Designing a nanobody against a type I restriction-modification specificity domain

This site poses a problem of mixed chemistry. Built largely from loops, it sets aromatic rings and prolines among charged side chains and exposed backbone, so a binder must cover the nonpolar patches without leaving polar groups buried and unpaired. The target is a Bacteroidota/Chlorobiota group protein containing a type I restriction-modification DNA specificity domain. All structures and binding effects here are computed, and none was measured.

Target sequence: MKYLLKDIATIQTGLYPSPNWLGNDVAFLQARHFDENGVLTAALLPELPLNDQTEKHLLQEGDLLFAAKGSKNFVALYRKEFGPCVASSTFLVIKLANKEVEPAYLAWFMNFPTTQKLLKGNAIGTSLPSIPKNVLQELEIDVPTPSTQHTIVKIHTLQQKATAIQMQIIELRATQIHHLLLKASQK

Starting nanobody: QVQLQESGGGLVQAGGSLRLSCAASGSIFYLDVMGWYRQAPGKEREFVATIGDEDQTHYADSVKGRFTISRDNAKNTVYLQMNSLKPEDTAVYYCAVLDDDSDGRFGEAPYWGQGTQVTVSS

Numbering is sequential along each chain and follows no antibody scheme. Mutations are always in the nanobody, and each step is compared with the running best.

1. V33->F/T50->N/Q56->Y/H58->F changes CDR1 and CDR2. V33 touches target Y16 and T50 touches P19, while Q56 and H58 hydrogen-bond to the target backbone at G14, Y16 and S18. The set is predicted to destabilize the complex. No reliable binding mode emerges; lost backbone bonds and added bulk are both plausible causes.

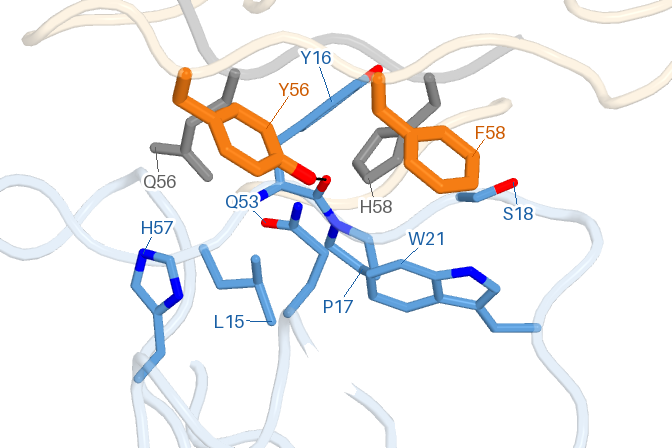
H58->F and Q56->Y near target Y16, S18 and W21, with old side chains gray, new ones orange and target residues blue. Throughout, dashed lines are the polar contacts of just the one model drawn; the text counts only contacts that most of the models share.

2. Y30->N/D53->N/E54->S replaces a CDR1 tyrosine lying against target I131, P132 and K133, and CDR2 acids that hydrogen-bond to T13 and pair with K133, respectively. Destabilization is predicted. The variant's placement is uncertain, but giving up a ring and a salt bridge together probably loosens the hold around K133.

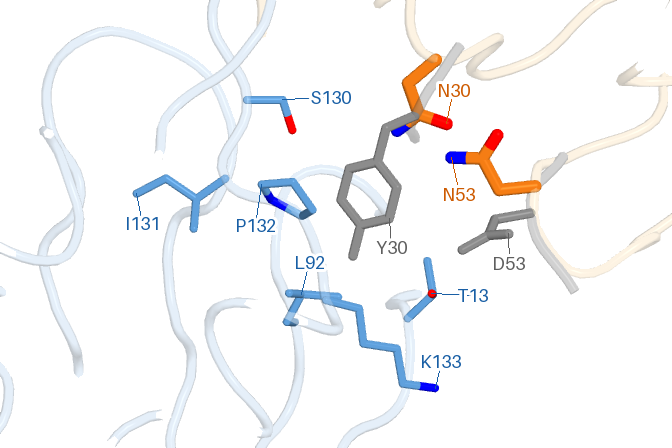
Y30->N and D53->N near target T13, I131, P132 and K133.

3. In T50->S/L98->Y/G104->E/R105->M, T50 starts against target P19; in CDR3, L98 rests on Y16, G104 grazes it and R105 pairs with E47. The combination is predicted to destabilize the complex. There is no trustworthy pose, though swapping arginine for a new acid may be costly near target E47.

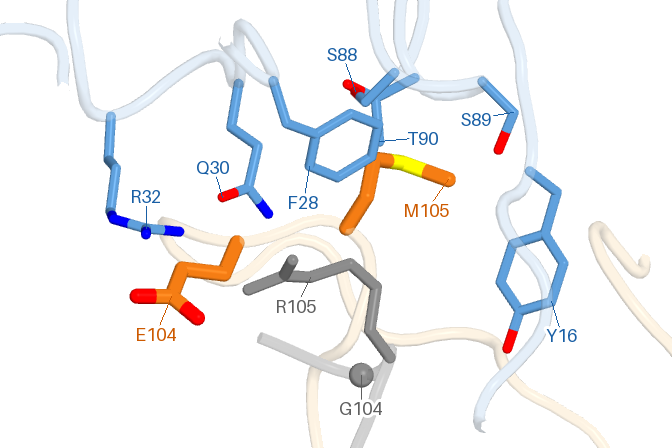
R105->M and G104->E, overlaid on the earlier pose, near target Y16, F28, Q30 and R32.

4. Y30->F/D99->E/D103->G/R105->Y alters the tyrosine bonded to the backbone of target K133 and the arginine paired with E47. D99 only brushes K69, and D103 has no lasting contact. The prediction is a less stable complex. The pose is unresolved, but phenylalanine lacks Y30's hydroxyl and tyrosine cannot replace the salt bridge, so either loss could matter.

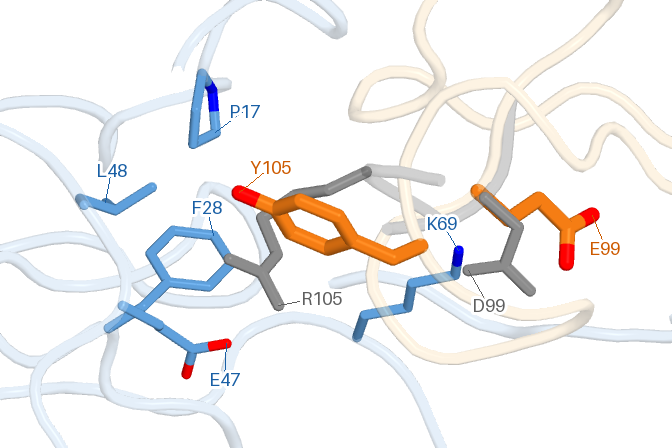
R105->Y and D99->E near target P17, E47, L48 and K69.

5. H58->F changes only the histidine that bonds to the backbone of target Y16 and S18 while lying against P17, S18 and W21. It is predicted to destabilize the complex. No dependable pose remains. Phenylalanine keeps a flat ring but cannot hydrogen-bond, suggesting that the imidazole nitrogens are important here.

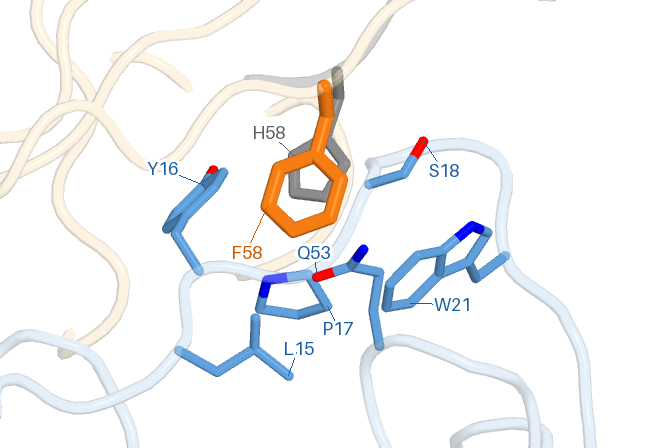
H58->F near target Y16, P17, S18 and W21.

6. T50->N/D101->Y/R105->K takes in the contact with target P19, an aspartate with no steady partner, and the salt bridge to E47. This step is predicted to destabilize the complex, and its geometry is uncertain. Lysine keeps the positive charge, so either arginine's shape matters or the other mutations are responsible.

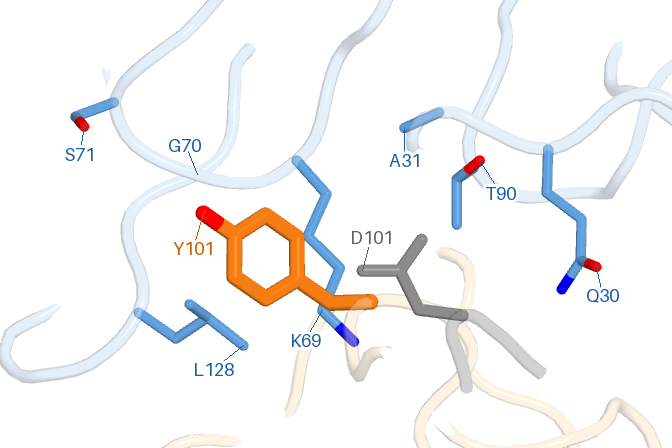
D101->Y near target Q30, A31, K69 and T90.

7. L31->S/H58->I/D103->Y replaces a CDR1 leucine loosely touching target T13, A68, S89, T90 and L92, along with the backbone-binding histidine and the unengaged D103. The complex is predicted to lose stability. No clear pose is found; isoleucine, like phenylalanine, cannot make histidine's hydrogen bonds, which may be explanation enough.

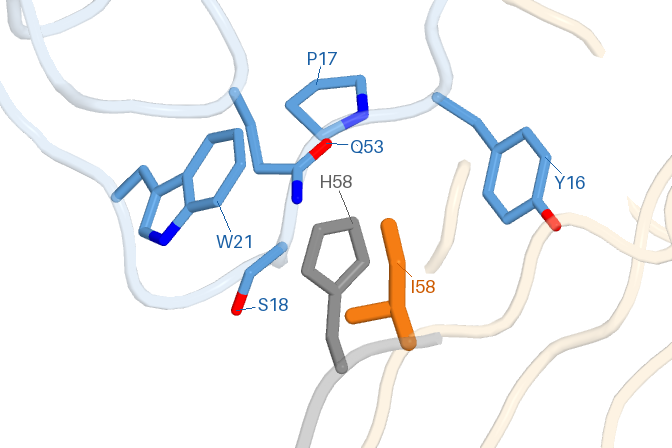
H58->I near target Y16, P17, S18 and W21.

8. V33->P changes the CDR1 valine resting on target Y16. It is predicted to stabilize the complex and becomes the running best. Proline keeps that contact, while nanobody F29 gains one with target T90 and D100 with F28. Its ring probably restrains CDR1 in a shape that seats the neighbouring residues better.

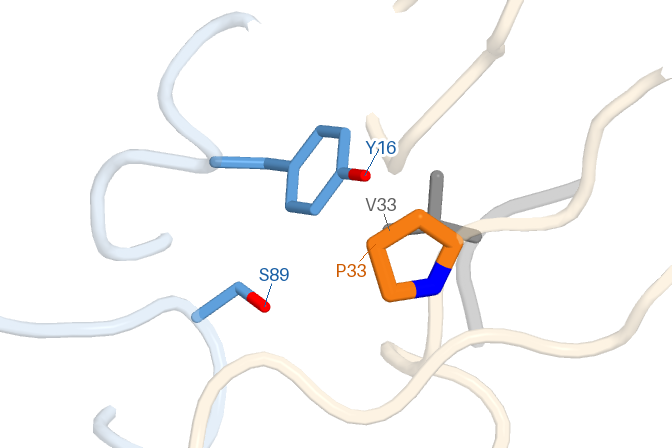
V33->P near target Y16 and S89.

9. Before F29->S/L31->M/D100->A, CDR1's F29 covers target A68, K69, T90 and S130, and L31 touches L92. D100 lies against Y16 and F28 and hydrogen-bonds to Q30 and S89. The trio is predicted to stabilize the complex greatly and is carried forward. S29 bonds to target S130, M31 spreads across A68, K69, T90, L92 and S130, and A100 touches T90 while bonding to S89 through its backbone. Shrinking residue 29 may make room for methionine, and alanine may avoid burying a charge, but their contributions cannot be separated.

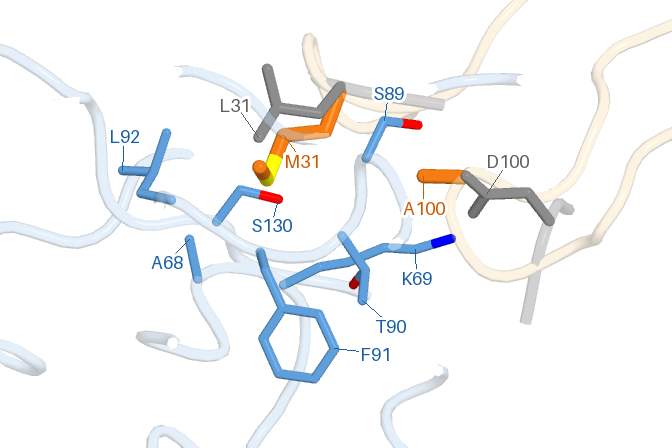
D100->A and L31->M, with the old binder overlaid on the new pose, near target A68, K69, S89, T90 and L92.

10. T50->M/L98->K/D101->H/D103->P begins with T50 and L98 both against target Y16. D101 now bonds to Q30, A31 and S88, and D103 touches F28, close to the like charge of E47. Predicted to stabilize the complex, this becomes the running best. M50 stays on target Y16, K98 has no steady partner, H101 meets K69 and P103 meets R32. The backbones of nanobody M31 and G104 gain bonds to target Y16 and Q30, respectively. Relieving repulsion near E47 may help outweigh the lost D101 bonds.

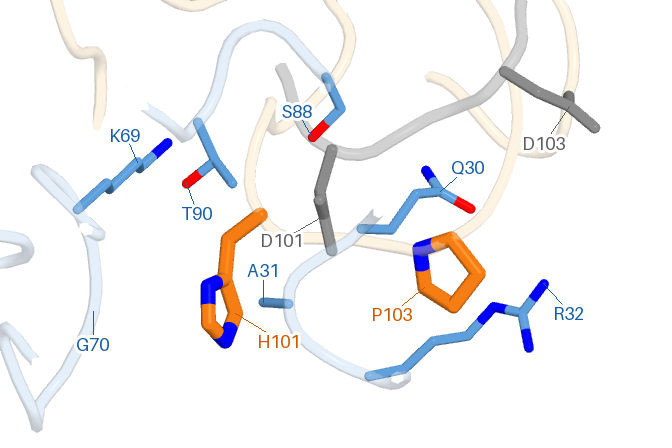
D101->H and D103->P near target Q30, A31, R32 and K69.

11. M31->Y/H101->E/P103->Y replaces the side chains against target A68 and T90, K69, and R32, respectively. Strong destabilization is predicted. Y31 reaches target S130 and the I131 backbone, E101 bonds to G70 without forming a salt bridge to K69, and Y103 stays on R32. Nanobody Y30 loses its own bond to I131, and A100 leaves T90. The new contacts may therefore come at the expense of a better existing fit.

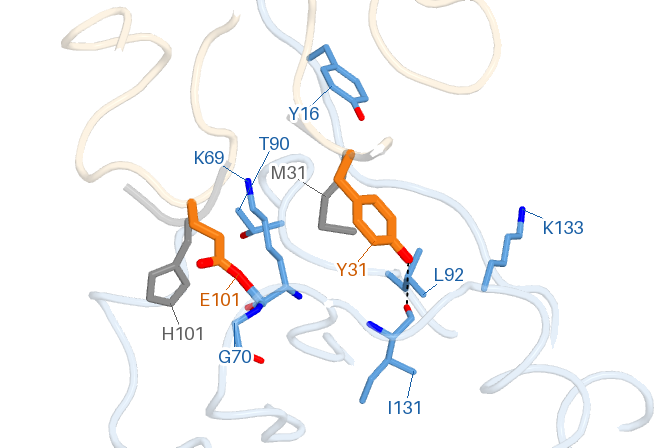
M31->Y and H101->E near target Y16, K69, G70, T90 and I131.

12. Q56->T shortens the CDR2 glutamine that touches target Y16 and bonds to the backbone of G14 and Y16. This alone is predicted to destabilize the complex severely. T56 merely grazes target Q53, and nanobody S27, M31 and A100 also lose contacts. Threonine is polar but probably too short to bridge the backbone as glutamine's amide does.

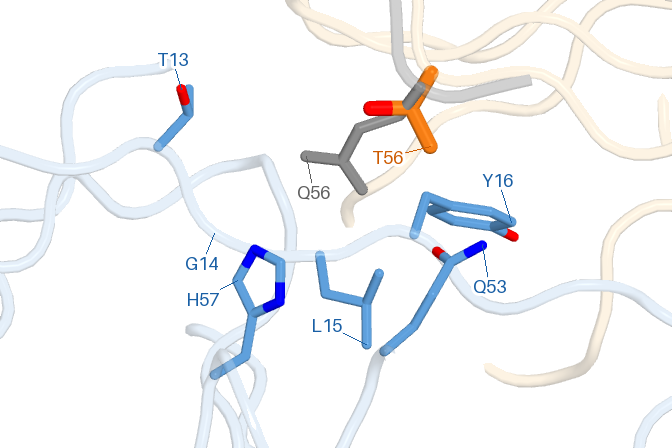
Q56->T near target G14, Y16 and Q53.

13. E54->D/D99->N/P103->A alters a glutamate engaging target T13 and K133, an aspartate now paired with K69, and the proline against R32. The complex is predicted to be far less stable. D54 keeps its salt bridge and bonds to the T13 backbone, N99 retains only a hydrogen bond to K69, and A103 loses steady contact. The missing charge pair and proline contact are the likeliest costs, although neither is isolated.

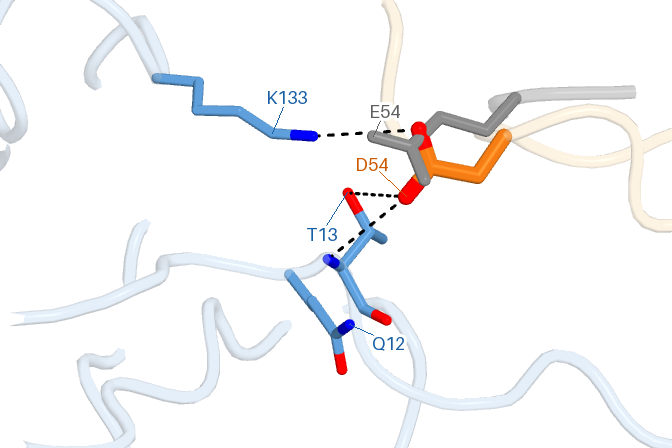
E54->D near target T13 and K133.

14. In Y30->S/P33->V/H101->D/P110->D, Y30 starts bonded to target I131 and resting on P132, P33 touches Y16, H101 touches K69, and P110 has no steady contact. Together they are predicted to destabilize the complex sharply. S30 only skims target Y16 and S130, V33 stays on Y16, D101 shifts to T90, and D110 remains unengaged. Losing both the tyrosine and the proline favored in step 8 probably unsettles CDR1.

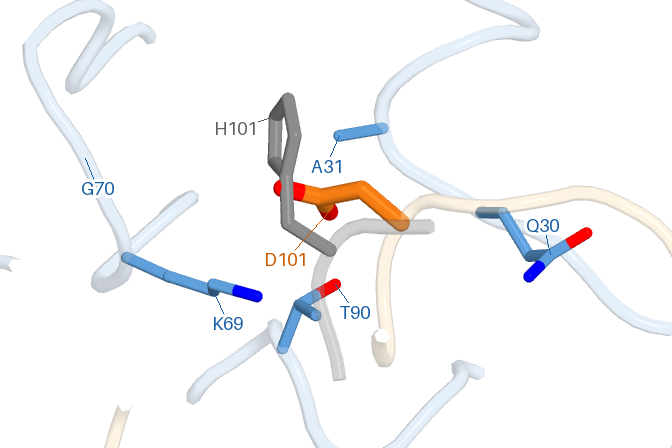
H101->D near target Q30, K69 and T90.

15. M31->F replaces the methionine that lies against target A68 and T90 and bonds to Y16 through its backbone. It is predicted to destabilize the complex. F31 keeps the backbone bond but moves to target K69, L128 and S130, while nanobody S27 and S29 lose their bonds to S127 and S130. A rigid ring apparently fits less well than a flexible chain, consistent with the tyrosine in step 11.

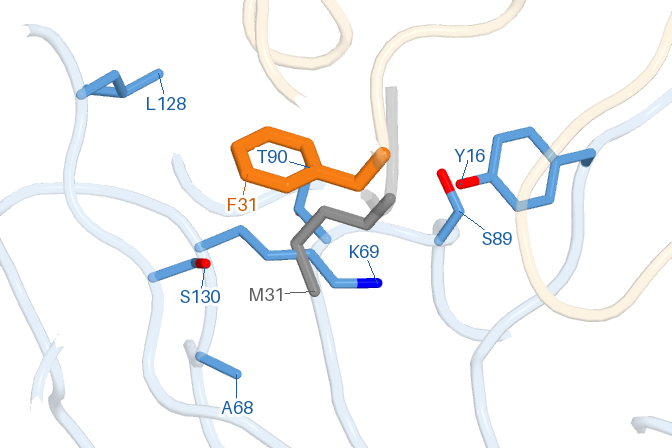
M31->F near target A68, K69, T90, L128 and S130.

The overall best is the design from step 10, carrying the mutations of steps 8, 9 and 10. It is predicted to form a far more stable complex than the starting nanobody, with a confidently modelled interface.

Final sequence: QVQLQESGGGLVQAGGSLRLSCAASGSISYMDPMGWYRQAPGKEREFVAMIGDEDQTHYADSVKGRFTISRDNAKNTVYLQMNSLKPEDTAVYYCAVKDAHSPGRFGEAPYWGQGTQVTVSS

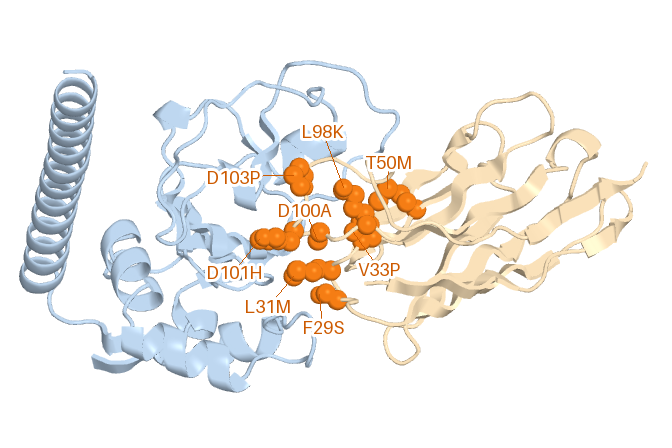
The final complex, with the target pale blue, the nanobody pale orange and side chains that differ from the start as orange spheres.

The predictions favor a binder that hydrogen-bonds to the target's exposed G14 to S18 backbone while surrounding Y16. Single mutations give the clearest support: nanobody Q56 for its long amide, H58 for its polar ring, P33 for a compact restraint against Y16, and M31 for a flexible nonpolar chain against A68 and T90.

Grouped mutations suggest, less firmly, keeping Y30 against target I131 and P132, and acids at 54 and 99 facing K133 and K69. They also support small side chains at 29 and 100, methionine at 50, histidine at 101, proline at 103, and R105 reaching the target backbone at S18, W21 and E47. The predictions disfavor aromatic bulk at 31, a short side chain at 56, nonpolar replacements at 58 and, tentatively, an acid near target E47.